Mutating a nanobody against a HigB family toxin

The target was a type II toxin-antitoxin system HigB family toxin from Bradyrhizobium sp., and the binder a 123-residue nanobody, numbered sequentially rather than by an antibody scheme. Structures and outcomes alike came from computation, not experiment.

Target sequence: MVVIGTDIVERFFAERAGHRGIDAARAQYRAWLAIAEASEWRTPQDVKRSHPKASILKGGRVVFNIKANDYRLIALVQYRDGVLMIRFFGDHDDYDKVDAETV

Starting design: QVQLQESGGGLVQAGSSLRLACAATGSSFGIMDMGWYRQAPGKQRGMVAIINSSGRKKYADSVKGRFTISRDNAKNTVYLQMNSLKPEDTATYYCHAMVNVVSPGQNHFLSYWGQGTQVTVSS

The predicted pose of the binder on its target:
């Protein structure tokens, strides 16, 4: 997949530099990114096969867990074009404040 | 805010080349994910080419081998080199950018679109 929107995630980590566990979270995000960039997800089933704990939502949206359940990454997946747009990244509290189907 | 200005469109004969440019200006400069989309009359807007912040590229199948996307990060400008143009490439070409939210406390992207540049390819 071509992944766009990585800036918001790197900014999230930069703003929290020195916080407990943030370096581990960034490492696990980058592991996720490497898998996504190496993958050709053509259907939601391909995403679930790759990431069984991911939530498939309407409108091409997928919610990924980063560092177990600590963080949520909301992606808009354009399966036809092989493009993944990161729309949101945040912790559990940040995630409760957004509509994953419309962000 | 970000402003996108497209240039380089025009009327050309089939088999010709054109180079589109999209300059990004505004107060929120960073590494942007940028791309080109096109819309012909009576059709939906479709992806042509994307270049992400790390320089990874994706092309629509209809333009692979003919079109090349590139970026000059120093100028915040993305280019579309269009070779071997065909009448079916006739469309309005739109620049797209995804940019970090400028306002504090927001964790999402904004999409910005240019006004478009017309490319017309005559047989």
């Amino acid at each position: 997949m071509v992944v766009i929107g990585t800036d918001i995630v790197e900014r999230f980590f930069a703003e929290r530099a020195g916080h407990r566990g943030i370096d581990a979270a960034r490492a696990q995000y980058r592991a996720w990114l490497a898998i996504a960039e190496a993958s050709e997800w053509r259907t939601p089933q391909d995403v679930k096969r790759s990431h069984p704990k991911a939530s498939i939502l309407k409108g091409g949206r997928v919610v990924f867990n980063i560092k177990a359940n600590d963080y949520r990454l909301i992606a808009l997946v354009q399966y036809r074009d092989g493009v993944l747009m990161i729309r949101f990244f945040g912790d559990h509290d940040d995630y409760d404040k957004v509509d994953a189907e419309t962000v | 805010q970000v402003q996108l200005q497209e240039s380089g469109g025009g009327l050309v004969q089939a088999g010709s080349s054109l180079r589109l440019a999209c300059a990004a200006t505004g107060s929120s400069f960073g590494i942007m994910d940028m791309g080109w989309y096109r819309q012909a009359p009576g059709k939906q807007r479709g992806m042509v080419a994307i270049i992400n912040s790390s320089g990874r590229k994706k092309y629509a199948d209809s333009v692979k081998g003919r079109f090349t996307i590139s970026r000059d990060n120093a100028k915040n400008t993305v280019y579309l080199q269009m070779n071997s143009l065909k009448p079916e490439d006739t469309a309005t070409y739109y620049c797209h950018a995804m940019v970090n939210v400028v306002s504090p406390g927001q964790n999402h992207f904004l999409s910005y679109w240019g006004q478009g540049t017309q490319v017309t390819v005559s047989s």

The starting design lay across the target's strands and an adjoining helix. In CDR1, D33 touched target I4 and hydrogen-bonded to the backbone of target G5, close to the like-charged D7. In CDR2, I50 and K58 met target V83 and V2, N52 bonded to the target's V3 backbone, and R56 formed a salt bridge with target E37. Framework M47 rested on target D81. CDR3 set M98 against target I4 and M85, and N100, N107 and F109 around target G5, D7 and I8. Each trial mutated the incumbent, the best design so far.

Trial 1. Evaluated N107L and F109E in CDR3. This binder was predicted to bind more weakly than the incumbent. Both original residues had touched target I8, and F109 also G5, but the variant could not be placed reliably. A carboxylate near I8 and the acidic D7 may have been unfavorable, though neither mutation was tested alone.

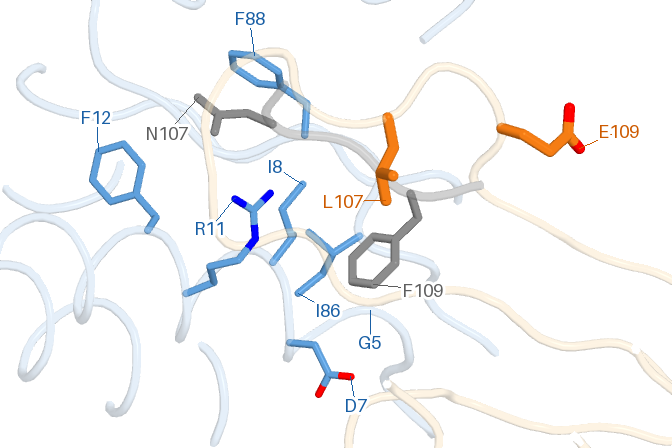
N107L and F109E laid onto the earlier pose near target G5, D7 and I8, with old side chains gray, new ones orange and target residues blue. Here and below, any dashes link polar atoms that lie close in one sampled model; the discussion ignores those that don't recur across predictions.

Trial 2. What I50F (CDR2) with M98H and S111K (CDR3) did to predicted binding was reduce it. I50 and M98 had covered target V83, I4 and M85, while S111 grazed target R87. The variant's position was uncertain. Rigid rings on that hydrophobic patch, or lysine beside arginine, could have been responsible.

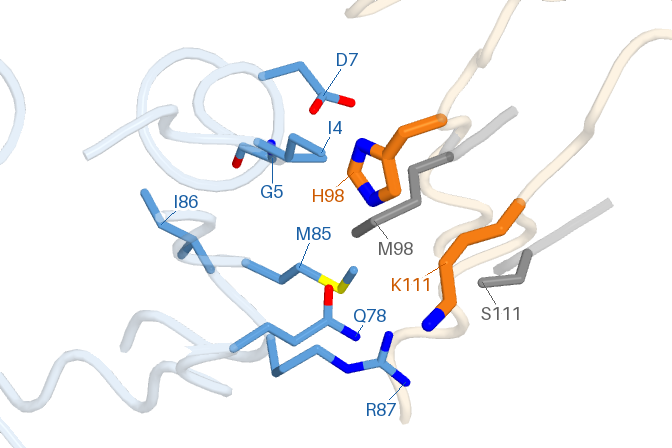
M98H and S111K near target I4, M85 and R87.

Trial 3. The computed outcome for N100T in CDR3 was a large gain. Asparagine had rested on target D7, whereas threonine met I8. The pose shifted: binder N52 and V102 reached target V2 and R11, binder D33 moved away from target D7, and binder F109 left target G5. The shorter side chain probably let the loop settle against the helix. N100T was carried forward.

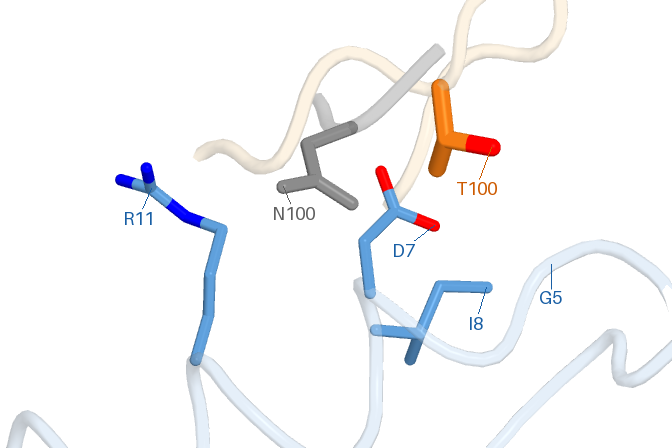
N100T beside target D7, I8 and R11.

Trial 4. For M98L, N107W and F109I, all in CDR3, the prediction was a large loss of affinity. L98 and I109 kept their predecessors' partners, while W107 left target I8 for R11 and a hydrogen bond to E15. The pose shifted, undoing the new contacts of binder N52 and V102. The bulky indole may have displaced them, but its effect was not isolated.

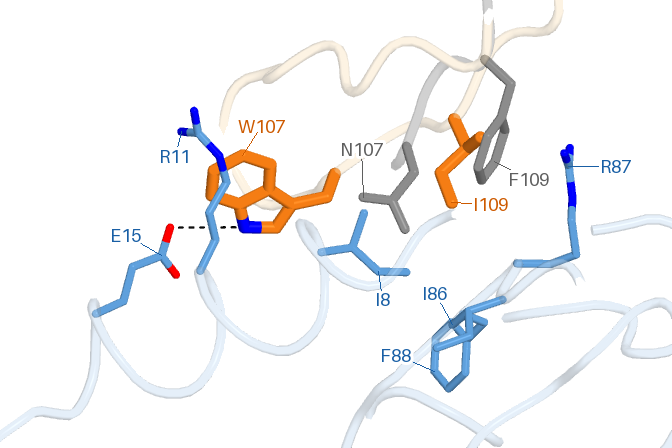
F109I and N107W near target I8, R11, E15 and R87.

Trial 5. Our model estimated that I50V in CDR2 sharply diminished binding. Isoleucine had bridged target V2 and V83, and with valine no dependable placement emerged. The side chain lost only one carbon, suggesting that this hydrophobic patch needed isoleucine's full reach.

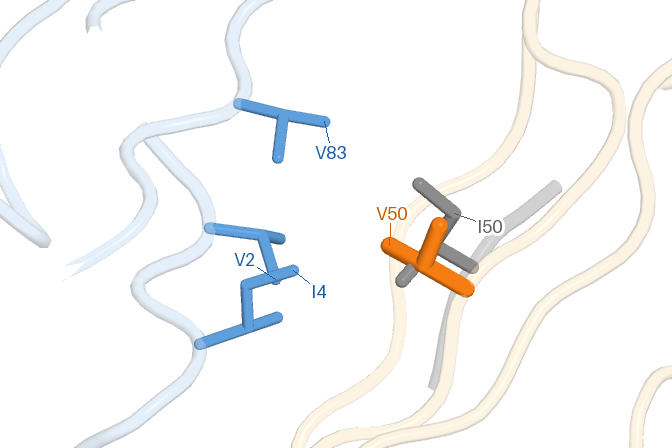
I50V beside target V2, I4 and V83.

Trial 6. Evaluated K58F in CDR2 with N107H and F109G in CDR3. This binder was expected to bind much more strongly than the incumbent. F58 kept target V2 but gave up lysine's contact with G82 and salt bridge to E40. H107 left target I8 for R11 and F12, hydrogen-bonded to E15, and paired backbones with F89. G109 traded phenylalanine's contacts with target I8 and R87 for backbone hydrogen bonds to R87. As the pose shifted, framework Y37, Q44 and M47 bonded to target Q78, R80 and D81, while binder I50 and N52 lost target V2 and N52 lost its V3 bond. Removing the ring at 109 plausibly let CDR3 pair with the target strand, but the three mutations shared the credit. All were carried forward.

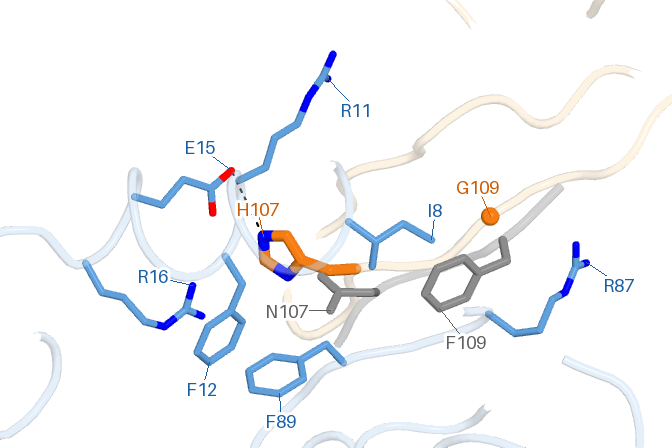
N107H and F109G near target F12, E15, R87 and F89, with the old binder laid onto the new pose.

Trial 7. What G109R in CDR3 did to modelled binding was reduce it greatly. Arginine kept the backbone bonds to target R87 and added contacts with G5 and I8 and a salt bridge to D7. However, binder T100 and V102 lost their contacts with target D7 and R11, and binder D33 again neared D7. The long side chain apparently disturbed the fit against the helix.

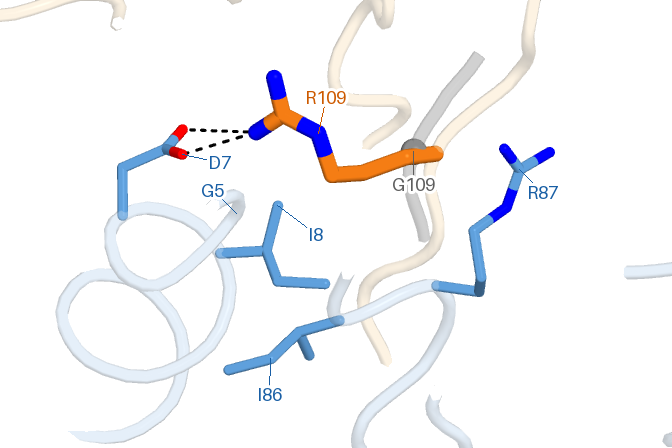
G109R near target D7, I8 and R87.

Trial 8. The predicted outcome for D33R in CDR1 was a large loss. Aspartate had touched target I4 and bonded to the G5 backbone, and the arginine variant found no clear seat. Although opposite in charge to target D7, arginine was probably too long and could not accept a backbone hydrogen bond.

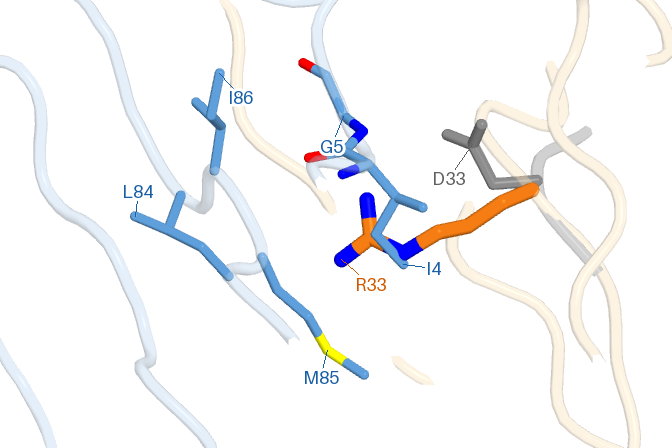
D33R laid onto the earlier pose near target I4 and G5.

Trial 9. For V102Y in CDR3, the prediction was essentially no change in affinity. Tyrosine touched target R11 as valine had, and its backbone gained a hydrogen bond there. The position seemed to tolerate a ring without profiting from it, and V102 stayed.

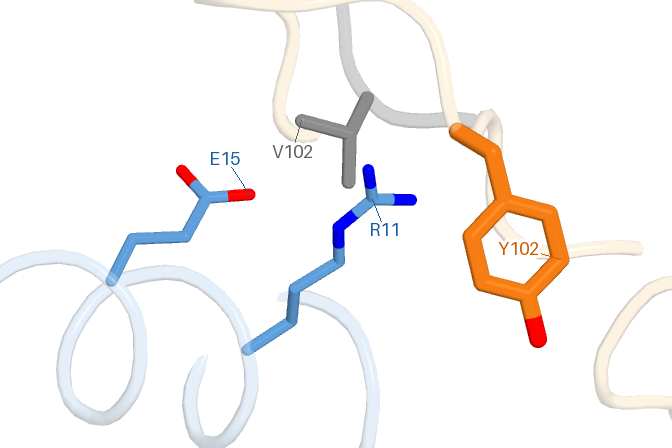
V102Y beside target R11 and E15.

Trial 10. Our model estimated that F58L (CDR2) with T100V and G105K (CDR3) greatly weakened binding. L58 still met target V2, and K105 leaned on target D94, which glycine had only brushed. T100 had by then been hydrogen-bonding to target D7 and touching I8 and R11, but valine, lacking the hydroxyl, kept only I8. That was one possible cause among three.

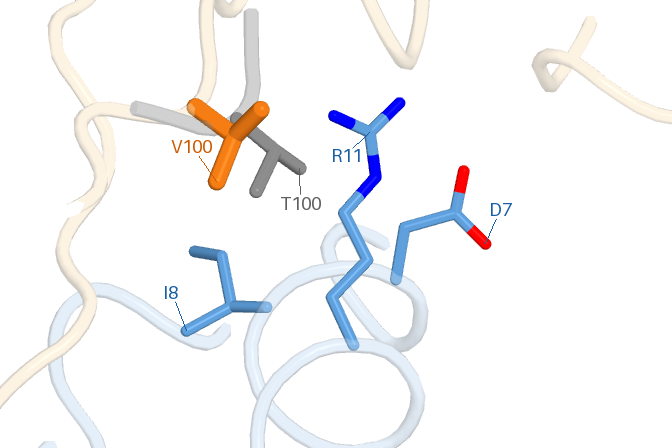
T100V beside target D7, I8 and R11.

Trial 11. Evaluated R56I in CDR2 and G105I in CDR3. This binder was predicted to bind far more weakly than the incumbent. I56 lost the salt bridge to target E37 and found no lasting partner. I105 added contact with target D94, and binder Q106 reached target F88. The missing charge pair may have mattered, as may the loss of glycine's flexibility.

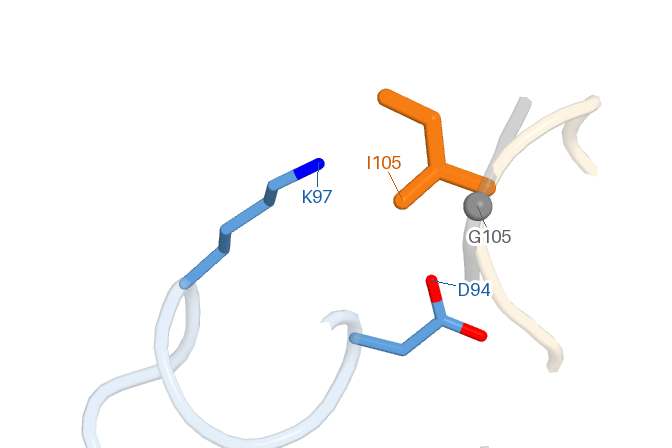
G105I near target D94 and K97.

Trial 12. What G109P in CDR3 did to computed binding was lower it. Proline touched target I8 and R87 but lost both backbone bonds to R87, and framework Y37 lost its bond to target Q78. Proline has no backbone NH to donate, which likely spoiled the strand pairing.

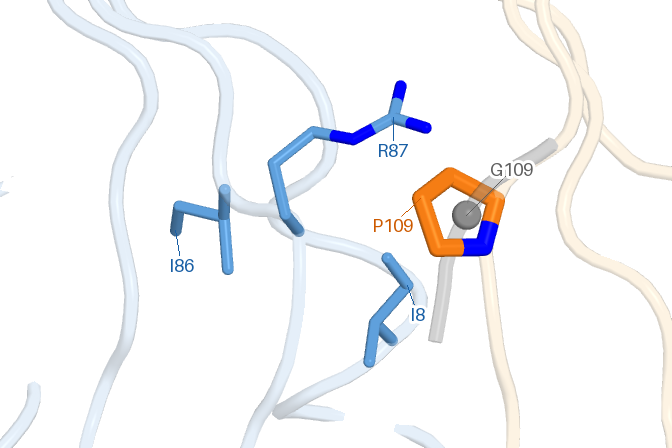
G109P near target I8, I86 and R87.

Trial 13. The modelled outcome for D33V (CDR1) with T100R and V102Y (CDR3) was a large loss. The original residues had engaged target I4, G5, D7, I8 and R11, but the variant's placement was unresolved. Since V102Y alone had been neutral, suspicion fell on the lost carboxylate at 33 or the long arginine at 100.

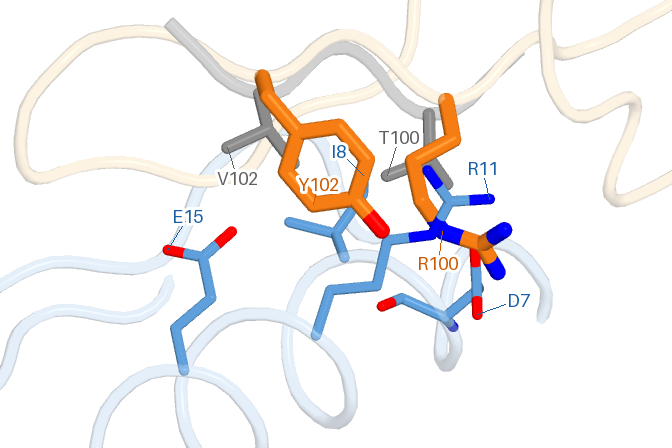
T100R and V102Y laid onto the earlier pose near target D7, R11 and E15.

Trial 14. For T100S in CDR3, predicted affinity was about unchanged. Serine only skimmed target D7, I8 and R11, losing threonine's hydrogen bond to D7, while binder M98 gained target M85. Small size therefore seemed to matter more than that bond. T100 stayed.

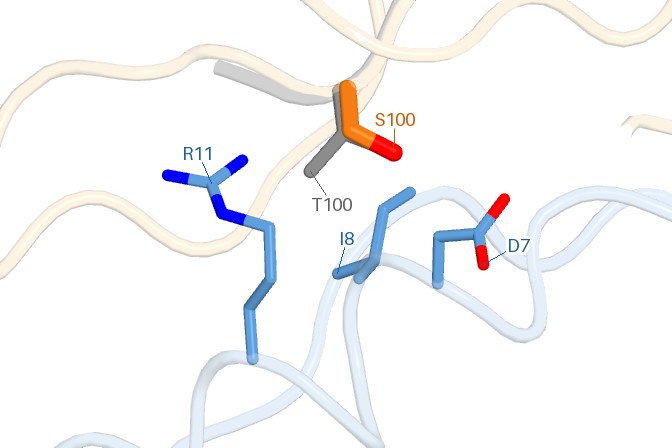
T100S beside target D7, I8 and R11.

Trial 15. Our model estimated that M98L with S111E, both in CDR3, boosted binding. L98 kept target I4 and exchanged R87 for M85. E111 turned serine's hydrogen bond with target R87 into a salt bridge and also touched M85, while binder V102 gained a backbone bond to target R11. Hydrophobic fit and charge pairing could both have helped. Both mutations were carried forward.

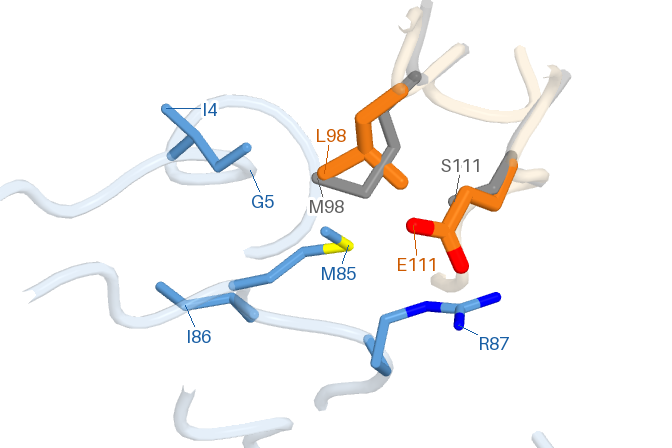
M98L and S111E near target I4, M85 and R87.

Trial 16. Evaluated F58L in CDR2 with G105H and L110P in CDR3. This binder was expected to bind much more weakly than the incumbent. L58 kept target V2, and position 110 remained marginal to target R87. H105 lost glycine's backbone bond to target E15. Binder H107 left E15 for target F88, F89 and D94, and binder G109 lost its backbone pairing with R87. Either CDR3 mutation might have distorted the loop, and the smaller L58 could also have contributed.

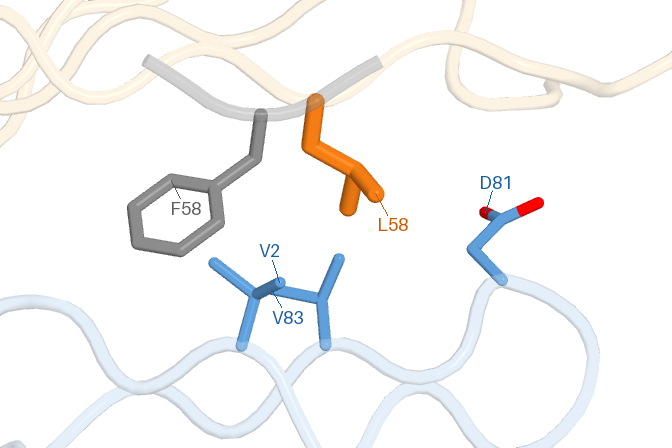
F58L near target V2, D81 and V83.

Trial 17. What L98F with H108L, both in CDR3, did to predicted binding was reduce it. F98 kept target I4 and M85 and added G5. H108 had lain against target F88 and V103, whereas leucine held no consistent contact. The pose shifted, costing binder V102 and G109 backbone bonds to target R11 and R87. Crowding at 98 or the missing ring at 108 may have been the cause.

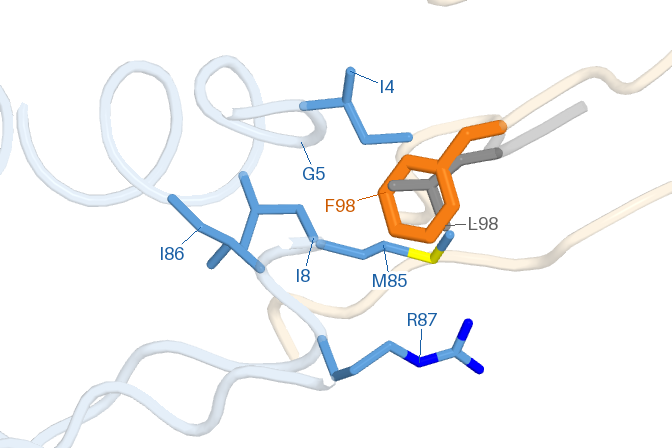
L98F near target I4, G5 and M85.

The best design came from trial 15 and carried K58F, M98L, N100T, N107H, F109G and S111E. Its interface was modelled with confidence, and its predicted binding far exceeded that of the start.

Final design: QVQLQESGGGLVQAGSSLRLACAATGSSFGIMDMGWYRQAPGKQRGMVAIINSSGRKFYADSVKGRFTISRDNAKNTVYLQMNSLKPEDTATYYCHALVTVVSPGQHHGLEYWGQGTQVTVSS

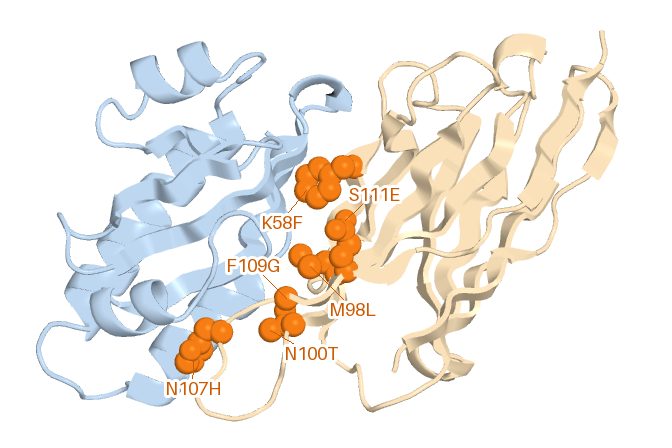
The final complex, with the target pale blue, the binder pale orange and side chains that differ from the start as orange spheres.

Against this target, the predictions favored a CDR3 whose backbone paired with target R87 and F89, with glycine at binder position 109 and a small residue, threonine or serine, at 100 beside the helix. They favored isoleucine at binder 50 over target V83, and aspartate at 33 by the target's G5 backbone. With support only from combined mutations, they also favored F58 on target V2, L98 on I4 and M85, H107 by F12 and E15, H108 on F88, and salt bridges from binder R56 to E37 and binder E111 to R87. Binder position 102 accepted valine or tyrosine. The changes to avoid were shortening I50, arginine at 33, arginine or proline at 109 and, less certainly, replacing G105. Extra contacts brought no predicted benefit when they displaced existing ones.